# A nanobody against acyl-CoA-binding protein

The target was the acyl-CoA-binding protein of *Cymbomonas tetramitiformis*, possibly a single domain of it. The site was mostly helical, with some loop residues, and mixed nonpolar side chains with polar and charged ones.

Target sequence: MTSIQEEFDKACQDAKKLPSSLPNEDRLYFYSHFKQATEGDISAPRPGMLDFTGKAKWDAWNQLKGMDKNDAMTKYLEKFRPMKDSCTE

Starting nanobody: EVQLVESGGGLVQAGGSLRLSCAASGSISGGNLMGWYRQAPGKQRVVVASITSGGITIYSNSVKGRFTISRDNAKNTVYLQMNSLKPEDTAVYYCWLSELFTDDYWGQGTQVTVSS

The two are predicted to dock like this:
């Protein structure tokens, strides 16, 4: 029986192989839920003006504040499963 | 996983120039931001310049007009041309790559020393 944790860990590895055409919104969805699932609520300050990718990542993670780690893991998997075949590239 | 390797640092007299290079290898996704941070002795690491994969550049006020960032997407390499160097530019310069999918990547740093 594969645990949700084991499936999550494999999905995170496989998601690195998603195509370069993946929209920024989906990249941020995976990033934020990964951070919420592994570290919980964001505690770092919002990055400054020259780090706009960092600001986008901070904002996406901050929106999940309070979400349970297992729920974040589940939402990551729900997003990834329909995209699994796109990793063949 | 991405690896960043800096080169081009060294000792130079005030008013001189140096060119830093940073080659990125590994699984690099599109839509990334590359750039340079620096850390002077006893100070916090601060951003110097960044450049998008599309070529949009951003500079800190302390280096505008003196430093130029560029990149070669075919080689996954970013460059920092540093002109009109001042002693206050003395620092360890770190190559940096940020993308929306993962935490940031950092090089090991290259020392730049500007003597008066």
């Amino acid at each position: 029986m594969t645990s949700i944790q084991e499936e999550f860990d494999k999905a995170c590895q496989d998601a690195k192989k998603l195509p370069s055409s993946l929209p920024n919104e989906d990249r941020l969805y995976f990033y934020s839920h990964f951070k919420q699932a592994t570290e919980g609520d964001i505690s770092a300050p919002r990055p400054g003006m020259l780090d706009f990718t960092g600001k986008a990542k901070w904002d996406a993670w901050n929106q999940l504040k309070g979400m349970d780690k297992n729920d974040a893991m589940t939402k990551y998997l729900e997003k990834f499963r329909p995209m699994k075949d796109s990793c063949t590239e | 996983e991405v690896q960043l390797v800096e080169s081009g640092g060294g000792l130079v007299q005030a008013g001189g120039s140096l060119r830093l290079s940073c080659a990125a290898s590994g699984s690099i996704s599109g839509g990334n931001l590359m750039g340079w941070y620096r850390q002077a002795p006893g100070k916090q690491r601060v951003v110097v310049a960044s450049i998008t994969s599309g070529g949009i550049t951003i500079y800190s006020n302390s280096v505008k007009g003196r430093f130029t960032i560029s990149r070669d997407n075919a080689k996954n390499t970013v460059y920092l041309q540093m002109n009109s160097l001042k002693p206050e530019d003395t620092a360890v310069y770190y190559c940096w790559l940020s993308e929306l999918f993962t935490d940031d990547y950092w090089g090991q740093g290259t020392q730049v020393t500007v003597s008066s």

All structures, and every verdict on whether binding rose or fell, were computed rather than measured. Numbering is sequential along each chain and follows no antibody scheme. Each variant was compared with its parent, the best design up to that point.

At the start, the binder's CDR3 supplied most of the interface: Leu100 and Phe101 lay against the target's helices, while Asp103 and Asp104 paired with target lysines. Binder Leu33, Val47, Thr52 and Ile58 covered the target stretch from Leu50 to Thr53.

## S50K + Y59I + S98Y + D104P

The predicted effect of these replacements on binding was strongly detrimental. In the parent, binder Ser98 hydrogen-bonded to target Thr53, and binder Asp104 formed a salt bridge with target Lys57. Proline cannot supply that charge, but the variant could not be placed reliably, and no single replacement could be blamed.

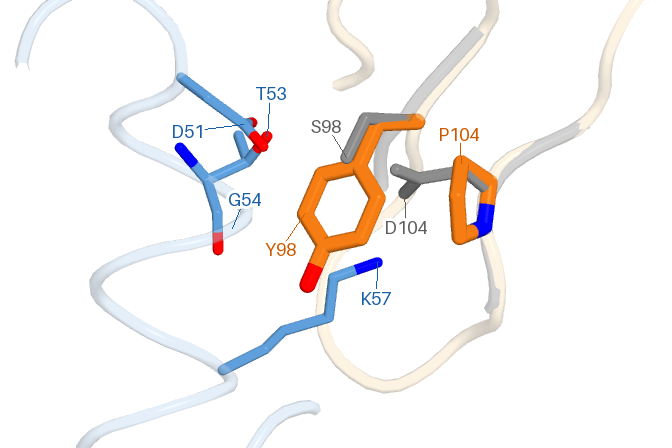
S98Y and D104P laid onto the parent's pose near target Thr53 and Lys57, with old side chains gray, new ones orange and target residues blue. Here and below, any dashes link polar atoms that lie close in one sampled model; some don't hold up in repeat predictions, and the text doesn't count them.

## Y59N + S98A + E99Q + L100Y

After these replacements, the binder was predicted to hold the target far more loosely than the parent did. Binder Leu100 had nestled among target Asn24, Arg27, Leu28 and Thr53. Tyrosine may have been too bulky there, and alanine removed the hydroxyl of binder Ser98, but no dependable model of the complex emerged.

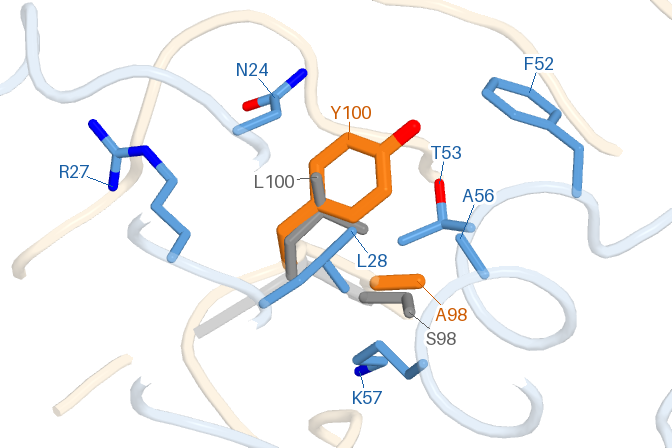
L100Y and S98A near target Asn24, Arg27, Leu28 and Thr53.

## S50W

In the S50W variant, the binder's predicted hold was much weaker. Binder Ser50 had only grazed target Leu50, yet tryptophan left the binding mode unresolved. A lightly contacting position may still have little room for a large ring.

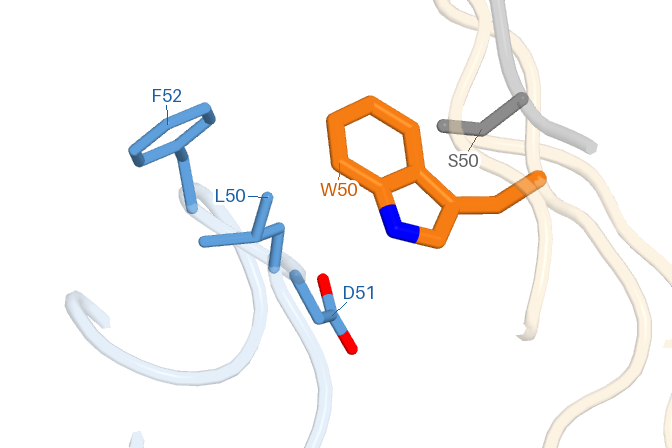
S50W beside target Leu50, Asp51 and Phe52.

## S98G

The computed effect of S98G was detrimental. Glycine lost the hydrogen bond to target Thr53, and binder Thr52 lost its contact with target Phe52. The serine hydroxyl probably helped anchor CDR3, and glycine may also have loosened the loop.

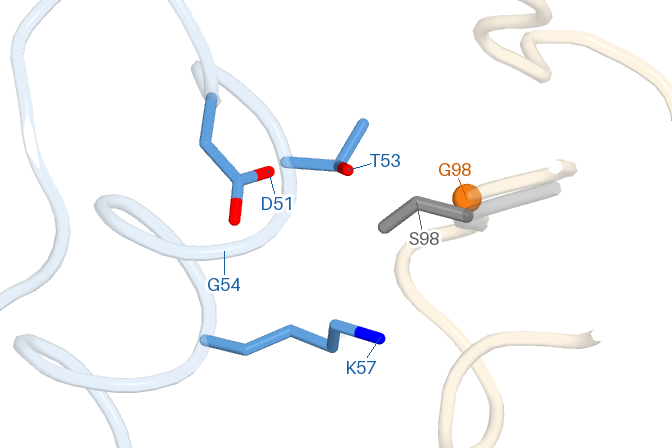
S98G near target Asp51, Thr53 and Lys57.

## Y59R + E99D + L100T + F101R

With these replacements, the binder was expected to hold on far more loosely than the parent. Binder Phe101 had rested against target Ala15, Lys16, Arg27 and Phe30. Arginine there might be repelled by the two basic residues, while threonine offered less nonpolar surface than binder Leu100. With no reliable placement, both explanations stayed tentative.

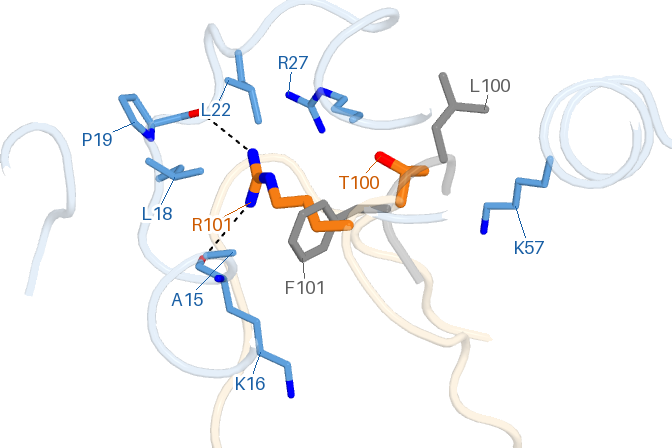
F101R and L100T near target Ala15, Lys16, Leu22 and Arg27.

## L100S

In the L100S variant, the modelled hold was much weaker, and the binder found no convincing orientation. Small, polar serine presumably could not fill the space that leucine had occupied beside target Arg27 and Leu28.

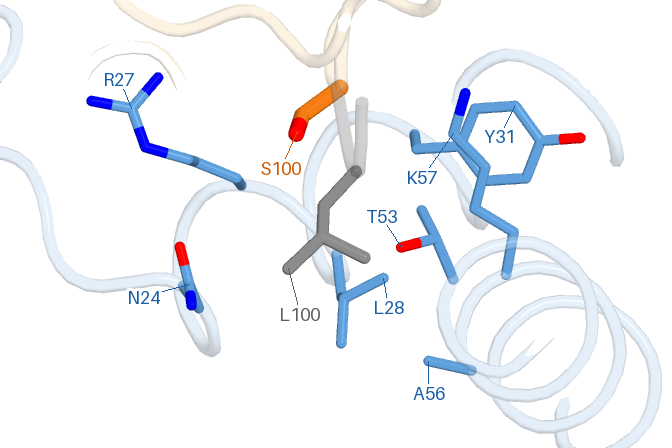
L100S near target Asn24, Arg27, Leu28 and Thr53.

## L100H

The predicted effect of L100H was strongly detrimental, and the complex was again poorly defined. Histidine is closer to leucine in size, but flat and polar. Together with the serine result, this suggested that the patch around target Leu28 needed nonpolar character and a matching shape as well as bulk.

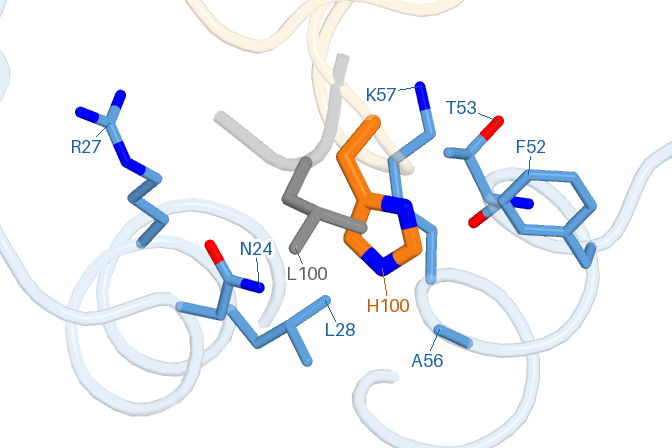
L100H laid onto the parent's pose near target Asn24, Arg27 and Leu28.

## G30L + L33H + I58F + D103F

After these replacements, the computed grip was far looser than the parent's. Binder Asp103 had made a hydrogen bond to target Tyr31 and a salt bridge to target Lys35, neither possible for a phenylalanine side chain. Binder Leu33 and Ile58, which had both met target Phe52, changed as well. The variant's position was too uncertain to reveal new contacts.

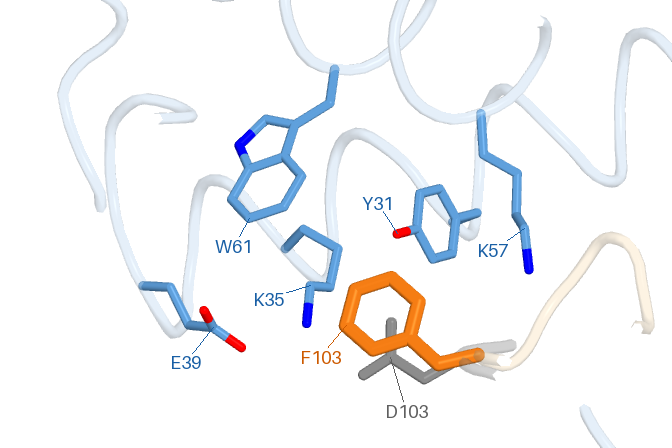
D103F laid onto the parent's pose near target Tyr31, Lys35 and Glu39.

## G30R + I56R + I58A + F101M

In this variant, the predicted hold was stronger, and all four replacements were carried forward. Binder Met101 kept the contacts with target Ala15, Arg27 and Phe30 but not Lys16, suggesting that a flexible nonpolar chain could stand in for the ring. Neither new arginine engaged the target steadily, and binder Ala58 only skimmed target Leu50 and Phe52, where isoleucine had packed.

Elsewhere, binder Tyr37 gained a hydrogen bond to target Asp51, while binder Thr52 lost its contact with target Phe52. The new bond may have helped, but the gain could not be assigned to one replacement.

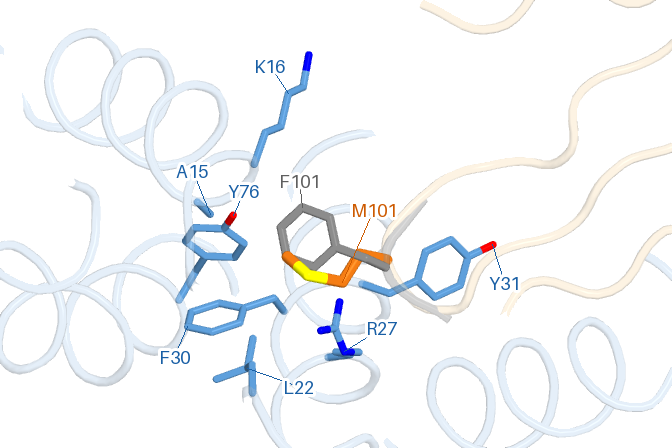
F101M near target Ala15, Lys16, Arg27 and Phe30.

## D103V

The modelled effect of D103V was detrimental. Valine gave up the hydrogen bond to target Tyr31 and the salt bridge to target Lys35, and a new contact between binder Met101 and target Leu22 did not compensate. Aspartate's polar partners apparently outweighed any repulsion from nearby target Glu39.

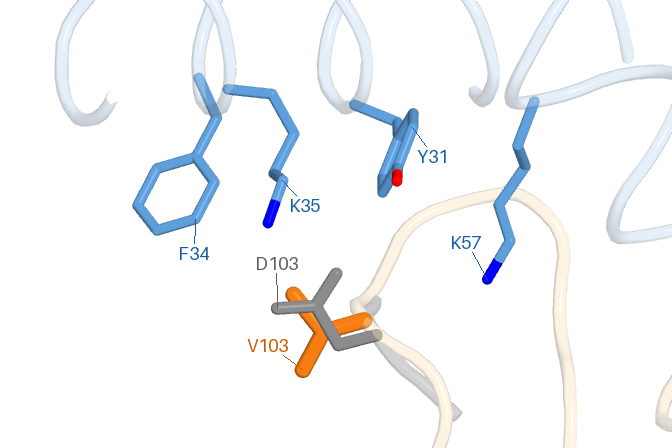
D103V near target Tyr31, Lys35 and Lys57.

## D104G

After D104G, the binder was predicted to hold on more loosely than the parent. The salt bridge to target Lys57 disappeared, as did the bond from binder Tyr37 to target Asp51. Again an aspartate seemed worth keeping despite a like charge nearby, here that of Asp51.

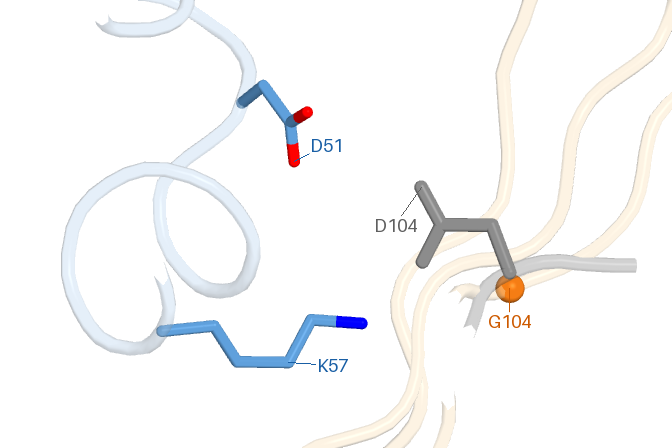
D104G near target Asp51 and Lys57.

## L33G

In the L33G variant, the computed hold was weaker. Leucine had covered target Asp51, Phe52 and Thr53, whereas glycine made only a backbone hydrogen bond to Thr53. Binder Thr52, Arg56 and Ala58 gained contacts, but binder Tyr37 and Ser98 lost their bonds to target Asp51 and Thr53, respectively. Leucine's bulk probably helped keep these partners aligned.

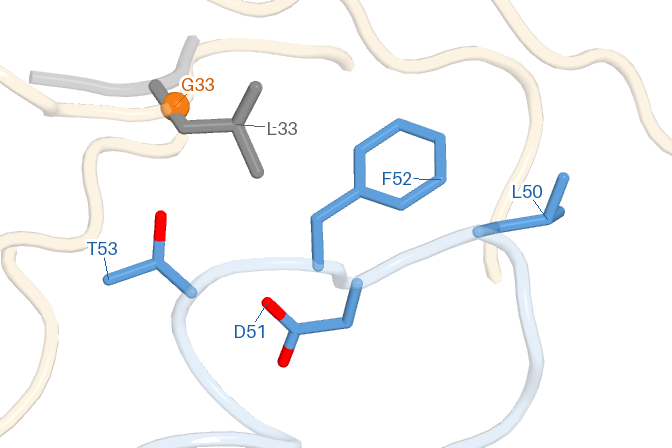
L33G beside target Asp51, Phe52 and Thr53.

## S50D + S98P + L100V + M101N

The predicted effect of this combination was strongly detrimental, and no trustworthy arrangement emerged. In this parent, binder Ser50 hydrogen-bonded to the backbone of target Leu50, and binder Ser98 to target Thr53 and Lys57. The variant removed both hydroxyls and reduced the nonpolar surface at binder positions 100 and 101, any of which could have contributed.

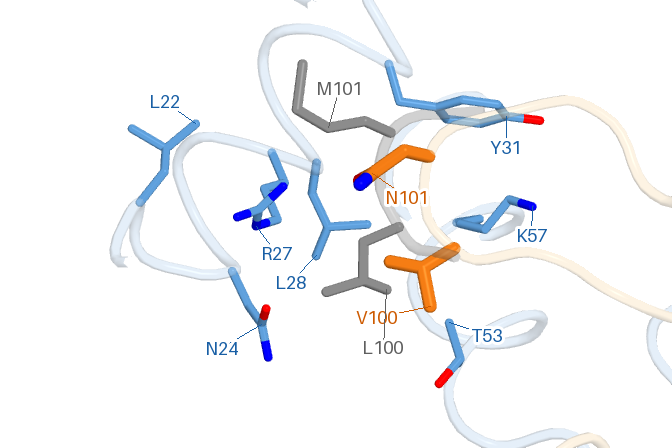
L100V and M101N near target Leu22, Asn24, Arg27 and Leu28.

## N32D

After N32D, the binder was predicted to hold on more tightly, and this variant became the parent. Asparagine had made no lasting contact, and aspartate merely brushed target Thr53, which explained little. However, binder Arg30 now met target Ser20 and hydrogen-bonded to target Asn24, although it also approached the positive charge of target Arg27. Aspartate may have acted indirectly by repositioning CDR1.

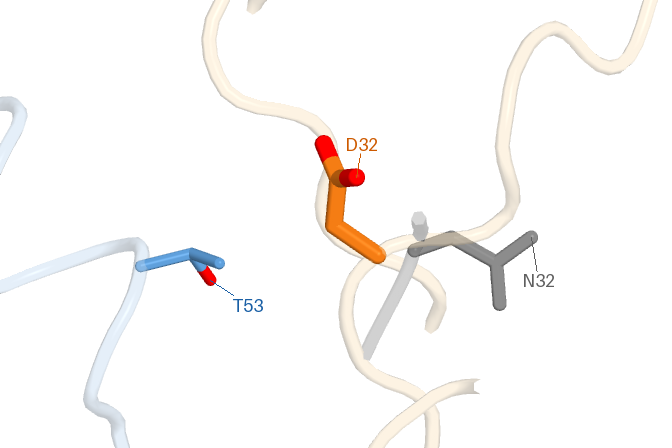
N32D near target Thr53.

## D32E + S50Q + W96Y + S98R

In this variant, the modelled hold was much weaker. Binder Arg98 formed a salt bridge with target Asp51, but serine's bonds to target Thr53 and Lys57 were gone, and binder Tyr96 lacked tryptophan's contact with Asp51. Binder Gln50 traded the bond to target Leu50 for contact with target Met49, while binder Glu32 stayed peripheral. Binder Arg30 and Leu33 also lost contacts. The new salt bridge apparently could not repay these scattered losses.

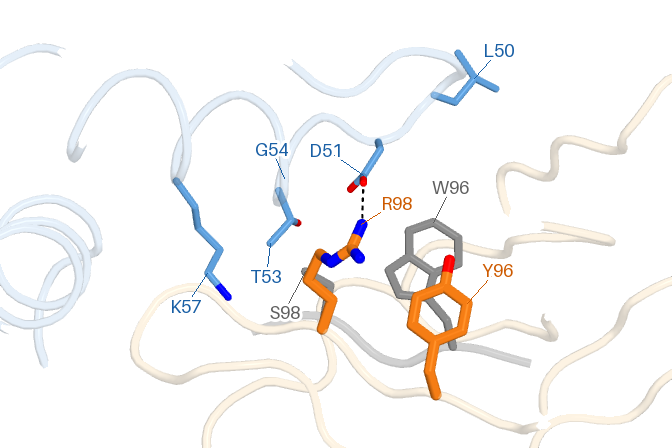
S98R and W96Y near target Asp51, Thr53 and Lys57.

## S50E

The computed effect of S50E was strongly detrimental. Glutamate leaned against target Leu50 without serine's hydrogen bond to its backbone, and brought a negative charge close to target Asp51. Binder Tyr37 lost its bond to Asp51, and binder Ala58 shifted from target Phe52 to Leu50. Repulsion probably contributed, and the earlier tryptophan result suggested that size mattered too.

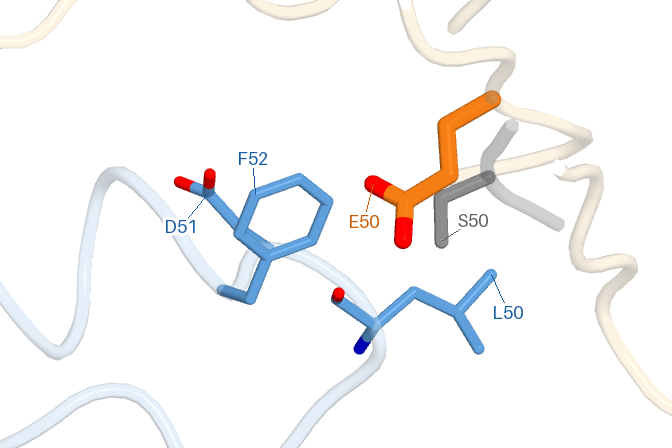
S50E beside target Leu50, Asp51 and Phe52.

## G30R + N32D + I56R + I58A + F101M

The best design overall carried these five replacements. It was predicted to bind far better than the starting nanobody, with moderate confidence in the modelled interface.

Final nanobody: EVQLVESGGGLVQAGGSLRLSCAASGSISRGDLMGWYRQAPGKQRVVVASITSGGRTAYSNSVKGRFTISRDNAKNTVYLQMNSLKPEDTAVYYCWLSELMTDDYWGQGTQVTVSS

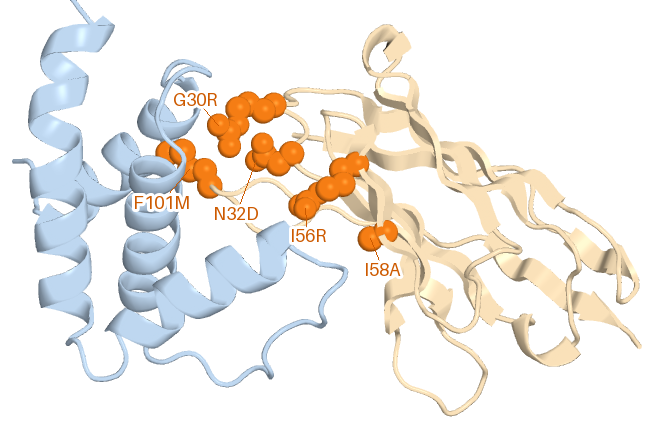
The final complex, with the target pale blue, the binder pale orange and side chains that differ from the start as orange spheres.

## What this target wants from a binder

The predictions favored a CDR3 that combined nonpolar packing with polar anchors. On the binder, that meant leucine at 100, a nonpolar residue such as methionine at 101, serine at 98 for target Thr53, and aspartates at 103 and 104 for target Tyr31, Lys35 and Lys57.

Along target Leu50 to Thr53, they favored the bulk of binder Leu33 and the small hydroxyl side chain of binder Ser50, with binder Tyr37 and Trp96 meeting target Asp51. Aspartate was preferred to asparagine at binder position 32, perhaps because it helped binder Arg30 reach the target.

The predictions argued against polar replacements for binder Leu100, large or acidic residues at binder position 50, glycine at 33 or 98, and removing the charge from 103 or 104.